Client: Which surface of the transcription factor Pcc1, from Neocallimastigaceae, does this nanobody cover?

The target is: MFEHQLSIKIPFPEKKYAEIAARTLNVDNELKQDIIERTITTDKNVLIINFESSNAKSLRTSTQNIMELLALITKTMGEFNDK

The starting nanobody is: QVQLQESGGGSVQAGGSLTLSCAASGYTGPILAMGWFRQAPGKENEGVAAIYVEADVPTYADSVKGRFTISRDNAKDTVYLRMNSLKPEDTAIYYCASSQLNPRRLSLNLYWGQGTQVTVSS

Here is the predicted structure of the unmutated complex.
């Protein structure tokens, strides 16, 4: 059904951080289900994000947005947990 | 706008206990994390403890693990830091901080309280 697919796997130092990231990202789900499908799960310390889309531009935009959100989440983790 | 008000600071002898609280108001969106930082005279600001709201997961600096406990009261938007077995090295100004993540705006805002003094004498 969807022609375009992307899988992103991001290892974290500990399982709890991957789970924090997954729960945080899952708060605001994608609303355009007929164009793009997103799943966010964890396996141990690895965050797993899968995208499927019928539209390459939508896939690129959604990927960019989630990477920007991840950068903000990991920045917060660095602010509060390191040092 | 988010405002953070700390309370519970004071002076205690080594081995004593204190509980800090941080009341938050003016939320404009979801909070990613709330936590505590401290700054001793002549030293850099350091993270002490944080709680991630959606996951309800606490984290601690190595120097306070086993002695400090962070908790959150969701009904009152209040975060607590219970400090046990206090040492003179824990003497610092303790700041509450809150990180708000807006997924739709792709923005992060970090808010700080004004600080509360904790003094631990030997």
């Amino acid at each position: 059904m969807f022609e375009h697919q992307l899988s992103i796997k991001i290892p974290f130092p500990e399982k709890k951080y991957a789970e924090i990231a997954a729960r945080t990202l899952n708060v605001d789900n994608e609303l355009k289900q007929d164009i793009i499908e997103r799943t966010i799960t964890t396996d141990k310390n690895v965050l797993i994000i899968n995208f499927e889309s019928s539209n390459a531009k939508s896939l690129r935009t959604s990927t960019q947005n989630i990477m920007e959100l991840l950068a903000l989440i990991t920045k917060t983790m660095g602010e509060f947990n390191d040092k | 706008q988010v405002q953070l008000q700390e309370s519970g600071g004071g002076s205690v002898q080594a081995g004593g206990s204190l509980t800090l609280s941080c009341a938050a108001s003016g939320y404009t969106g979801p909070i990613l994390a709330m936590g505590w930082f401290r700054q001793a005279p002549g030293k850099e600001n350091e993270g002490v403890a944080a709680i991630y709201v959606e996951a309800d997961v606490p984290t601690y600096a190595d120097s306070v693990k086993g002695r400090f406990t962070i908790s959150r009261d969701n009904a009152k938007d209040t975060v607590y830091l219970r400090m046990n077995s206090l040492k003179p090295e824990d003497t610092a100004i303790y700041y509450c901080a809150s990180s708000q993540l807006n997924p739709r705006r792709l923005s992060l805002n970090l808010y700080w309280g004004q600080g509360t003094q904790v003094t631990v004498s030997s």

Consultant: A mostly helical face, with hydrophobic Ile20, Leu72, Ile73, Met77 and Phe80 among charged residues such as Arg23, Asp28 and Glu79. Numbering is sequential along each chain, not an antibody scheme. All structures and binding effects here are computed, not measured.

Client: The first step changes the binder's valine 57 to isoleucine and serine 99 to lysine. Val57, in CDR2, lies against the target's Lys16 and Ile20; Ser99, in CDR3, hydrogen-bonds to Thr76 and touches Phe80. Upgrade or downgrade?

Consultant: A predicted upgrade, so both carry forward in the running best. Ile57 meets Glu19 and Ile20, while Lys99 rests on Thr76 and forms a salt bridge with Glu79. That charge pairing may outweigh a few lost contacts, but neither change can be credited separately.

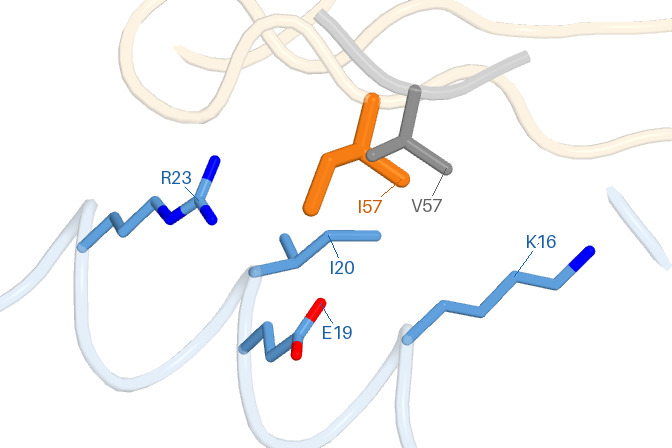
Valine 57 to isoleucine near Lys16, Glu19, Ile20 and Arg23, with the old side chain gray, the new orange and the target's residues blue. Here and below, any dashes link polar atoms that lie close in one sampled model; only those that persist from model to model count as bonds in the text.

Client: Ala55, in CDR2, nestles against the target's Ile20 and Arg23, its backbone hydrogen-bonding to Arg23. Would alanine 55 to glutamine strengthen the grip?

Consultant: No, the predicted grip is far weaker, and no reliable binding arrangement emerges. Glutamine probably needs more room than this close approach allows.

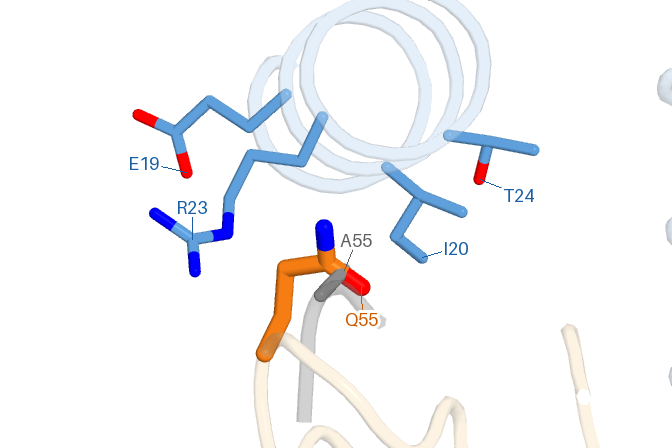
Alanine 55 to glutamine near Ile20 and Arg23.

Client: Leu32, in CDR1, contacts the target's Ile73 and Thr76; Ile57 contacts Glu19 and Ile20. Should leucine 32 to phenylalanine with isoleucine 57 to phenylalanine bind worse than the running best?

Consultant: Yes, far worse in the prediction, with no trustworthy placement on the target. Two rigid rings may crowd the interface, though either could be responsible.

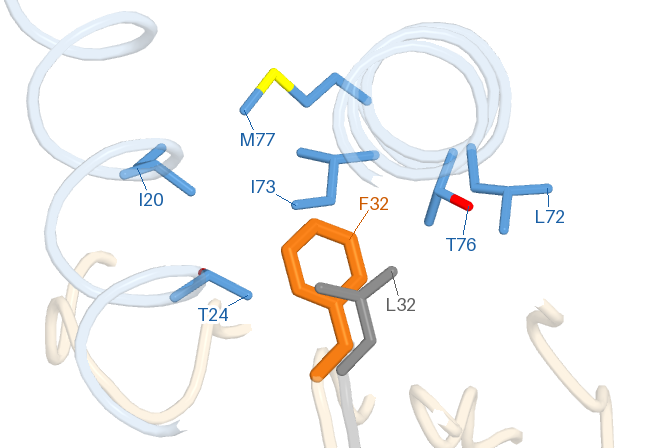
Leucine 32 to phenylalanine near Thr24, Ile73 and Thr76.

Client: Ser107, in CDR3, only grazes the target's Leu72. Does serine 107 to threonine make a better binder?

Consultant: No, they are predicted to be on par, so serine stays. Threonine also just brushes Leu72, apparently leaving its extra methyl little to do.

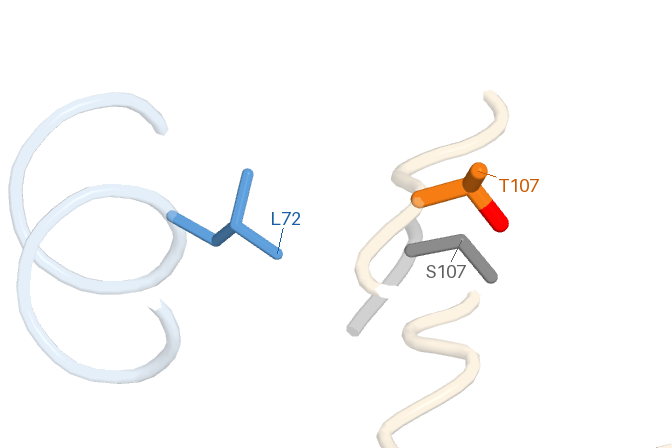
Serine 107 to threonine beside Leu72.

Client: Tyr52, in CDR2, sits against the target's Ile20, Thr76 and Met77 and hydrogen-bonds to Met77's backbone. Is tyrosine 52 to tryptophan likely to strengthen binding?

Consultant: No, it is predicted to weaken it. Tryptophan keeps those neighbours but loses the hydrogen bond, while the binder's Ile57 leaves Glu19 and its Leu101 leaves Leu72. The larger ring may fit less snugly.

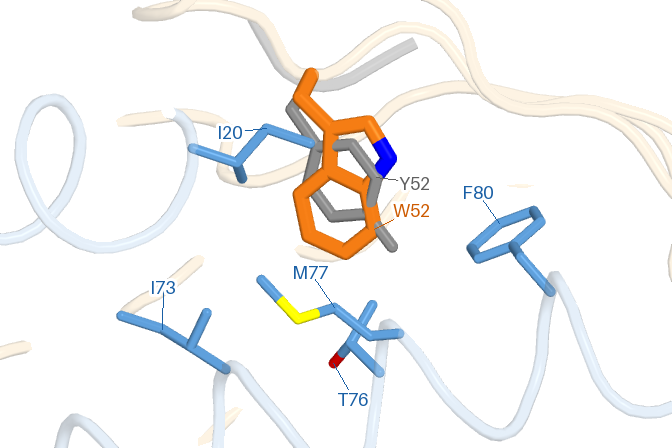
Tyrosine 52 to tryptophan among Ile20, Thr76 and Met77.

Client: Pro30, in CDR1, has no consistent contact with the target. Is proline 30 to arginine an upgrade or a downgrade?

Consultant: A predicted upgrade, and it joins the running best. Arg30 forms a salt bridge with the target's Asp28, leans on Val27 and hydrogen-bonds to Thr24's backbone. A long, positive side chain seems to reach an acidic loop residue that proline cannot.

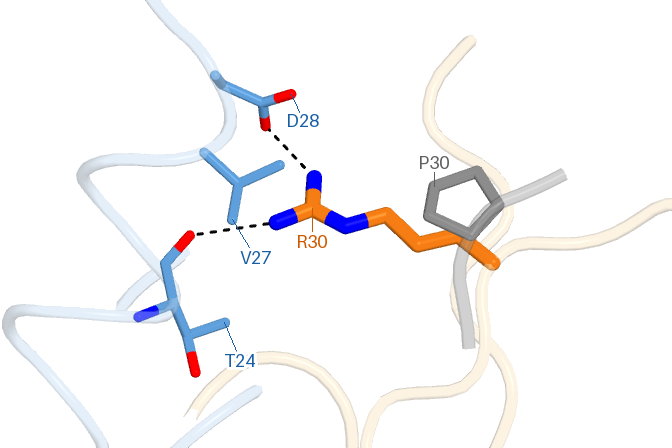
Proline 30 to arginine near Thr24, Val27 and Asp28.

Client: Asn109, in CDR3, also lacks a steady partner. Would asparagine 109 to proline tighten the hold?

Consultant: Yes, modelled binding strengthens, making this the running best. Proline makes no lasting contact either, but the neighbouring Leu110 now meets the target's Glu79 and Phe80. Some contacts go, including Arg30's hydrogen bond to Thr24. Proline restricts the backbone and may steady the loop, though contacts alone don't explain the gain.

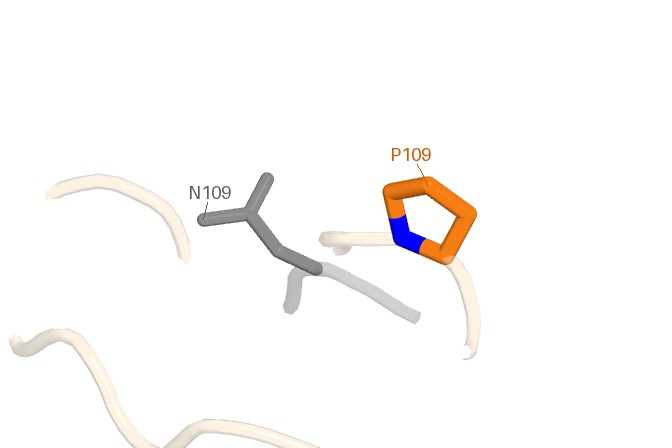
Asparagine 109 to proline, with the old binder laid onto the new pose and no target residue close enough to draw.

Client: Met34, in CDR1, hardly reaches the target's Phe80. Should methionine 34 to glutamate bind worse?

Consultant: No, it is expected to bind about the same, and methionine stays. Glutamate is equally marginal to Phe80. That says little about whether the nanobody's fold would tolerate the charge.

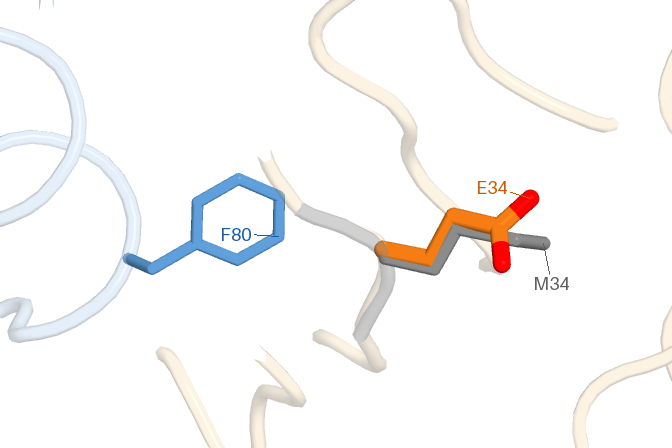
Methionine 34 to glutamate near Phe80.

Client: Glu54, in CDR2, rests on the target's Val27. Does glutamate 54 to aspartate give a better binder?

Consultant: No, the predictions are level, so glutamate remains. Aspartate keeps both the charge and the Val27 contact, suggesting that the extra carbon matters little.

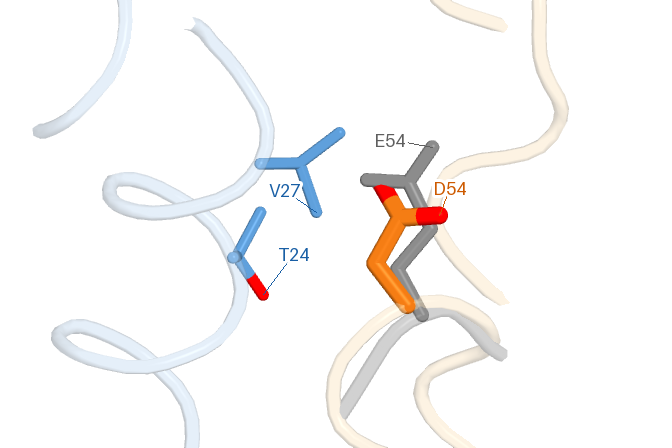
Glutamate 54 to aspartate near Thr24 and Val27.

Client: Tyr52 now contacts the target's Ile20 and Met77. Is tyrosine 52 to threonine likely to help binding?

Consultant: No, predicted binding falls sharply, leaving no dependable pose. Threonine is probably too short to span those hydrophobic side chains as the ring does.

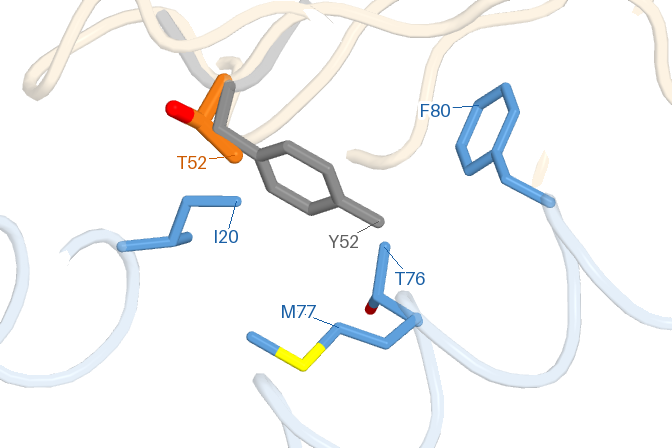
Tyrosine 52 to threonine, laid onto the earlier design's pose, near Ile20 and Met77.

Client: Leu106, in CDR3, lies against the target's Glu68. Is leucine 106 to glutamate an upgrade or a downgrade?

Consultant: Neither; it is a predicted sideways move and is not kept. Glu106 leaves Glu68 and skims Leu72, while the binder's Thr59 picks up Lys16 and its Ser107 picks up Lys75. This position may be free enough to turn away from a like charge.

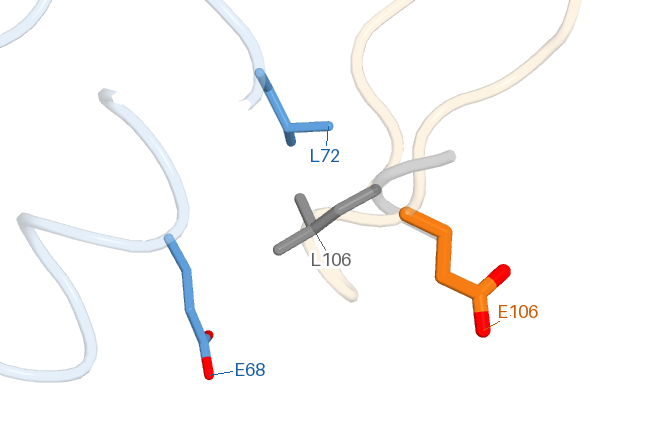
Leucine 106 to glutamate near Glu68 and Leu72.

Client: Leu32 now touches the target's Leu72, Ile73 and Thr76. Would leucine 32 to phenylalanine, alone, strengthen the grip?

Consultant: No, the computed grip weakens. The ring keeps Ile73 and Thr76 but trades Leu72 for Thr24. Branched leucine seems to suit this spot better, which may partly explain the earlier double-phenylalanine result.

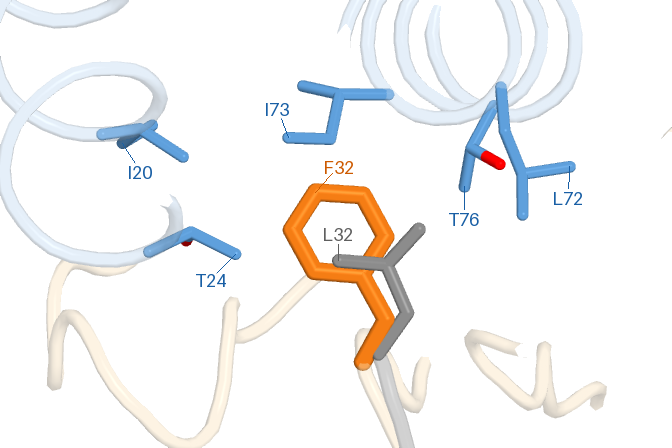
Leucine 32 to phenylalanine among Thr24, Leu72, Ile73 and Thr76.

Client: Ala33, in CDR1, sits on the target's Phe80, and Ser107 now grazes Lys75. Should alanine 33 to phenylalanine with serine 107 to threonine bind worse?

Consultant: Yes, it is predicted to be worse. Phe33 reaches Thr76 as well as Phe80, and Thr107 stays peripheral. Despite new hydrogen bonds elsewhere, the binder's Ala97 loses Phe80 and Arg30 loses its salt bridge. Threonine alone was neutral earlier, so crowding by the ring is the likelier cause.

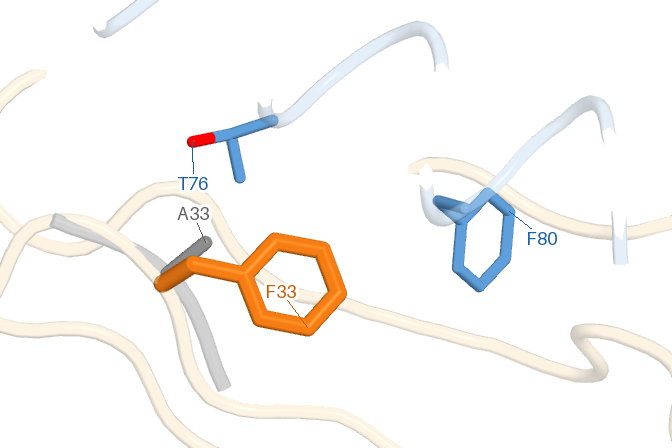
Alanine 33 to phenylalanine beside Thr76 and Phe80.

Client: Tyr52 contacts the target's Ile20 and Met77, and Ala55 contacts Ile20 and Arg23. Does tyrosine 52 to tryptophan with alanine 55 to serine make a better binder?

Consultant: No, a poorer one by prediction. Trp52 adds Thr76; Ser55 keeps Arg23 and the backbone hydrogen bond but loses Ile20. Tryptophan already fared worse alone, so serine's share is unclear.

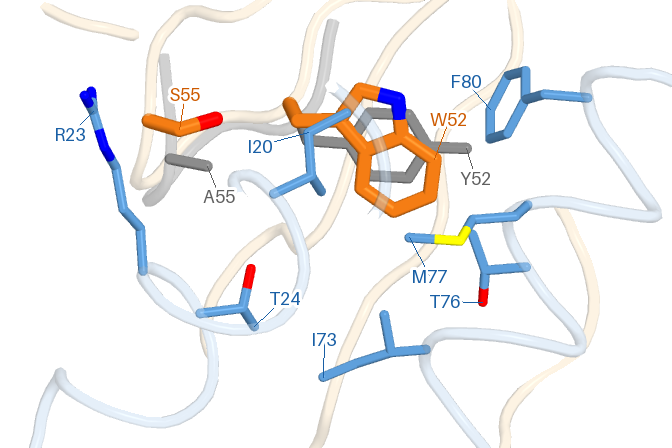
Tyrosine 52 to tryptophan and alanine 55 to serine near Ile20, Arg23, Thr76 and Met77.

Client: With Tyr52 still against the target's Ile20 and Met77, is tyrosine 52 to serine likely to strengthen binding?

Consultant: No, it is expected to weaken it greatly, and no convincing complex forms in the model. As with threonine, a hydroxyl without the ring probably leaves a gap.

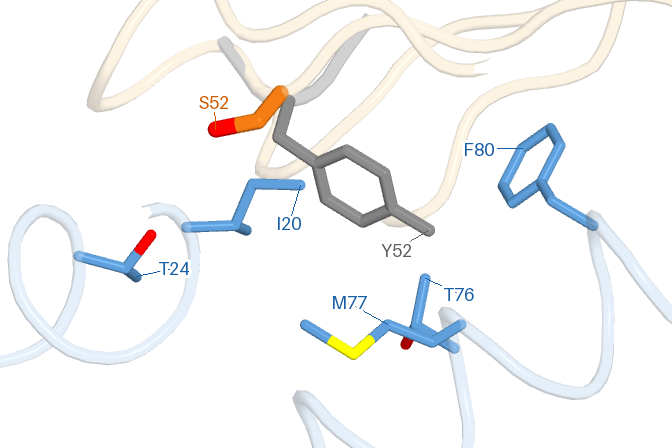
Tyrosine 52 to serine, laid onto the earlier design's pose, near Ile20 and Met77.

Client: Glu54 touches the target's Val27; Lys99 lies on Thr76 and pairs with Glu79. Is glutamate 54 to tryptophan with lysine 99 to glycine an upgrade or a downgrade?

Consultant: A large predicted downgrade. Trp54 contacts Thr24 and Val27, while Gly99 scarcely reaches Thr76 and Phe80. Losing the salt bridge is a plausible cause, but tryptophan's bulk could contribute too.

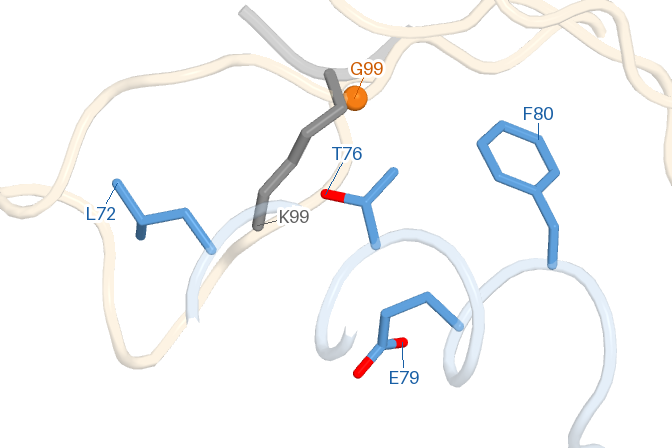
Lysine 99 to glycine near Thr76, Glu79 and Phe80.

Client: Which design is best overall, and what does this target want?

Consultant: The one combining proline 30 to arginine, valine 57 to isoleucine, serine 99 to lysine and asparagine 109 to proline. It is predicted to bind far better than the start, with a confidently modelled interface.

Its sequence is: QVQLQESGGGSVQAGGSLTLSCAASGYTGRILAMGWFRQAPGKENEGVAAIYVEADIPTYADSVKGRFTISRDNAKDTVYLRMNSLKPEDTAIYYCASKQLNPRRLSLPLYWGQGTQVTVSS

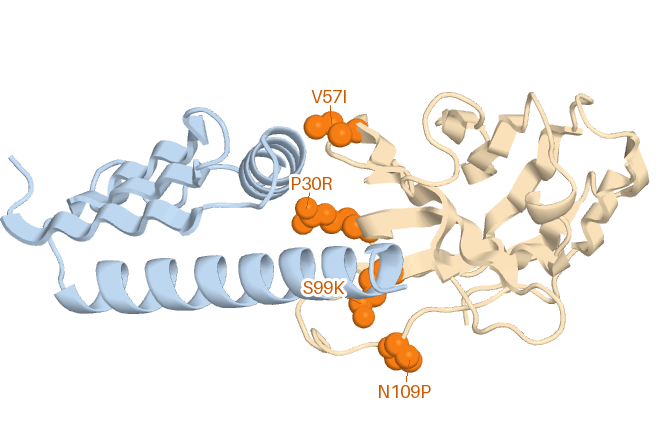
The whole final complex, target pale blue and binder pale orange, with side chains that differ from the start as orange spheres.

Consultant: The predictions favor a close-fitting hydrophobic centre with positive charges reaching the target's acids. The binder's Tyr52 covers Ile20 and Met77, flanked by small Ala55 and aliphatic Ile57 on Ile20 and Arg23. Leu32 fits against Leu72, Ile73 and Thr76, while the binder's Ala33, Phe37, Ala50, Ala97 and Leu110 surround the target's Phe80.

Arg30 pairs with Asp28 and Lys99 with Glu79, although lysine's benefit is never isolated. Proline is favored at 109, perhaps for loop shape. Binder positions 34, 54, 106 and 107 tolerate the single changes tried, without gain.

The predictions argue against shrinking or enlarging Tyr52, against glutamine at 55, against phenylalanine at 32 and probably at 33, and, less certainly, against giving up Lys99.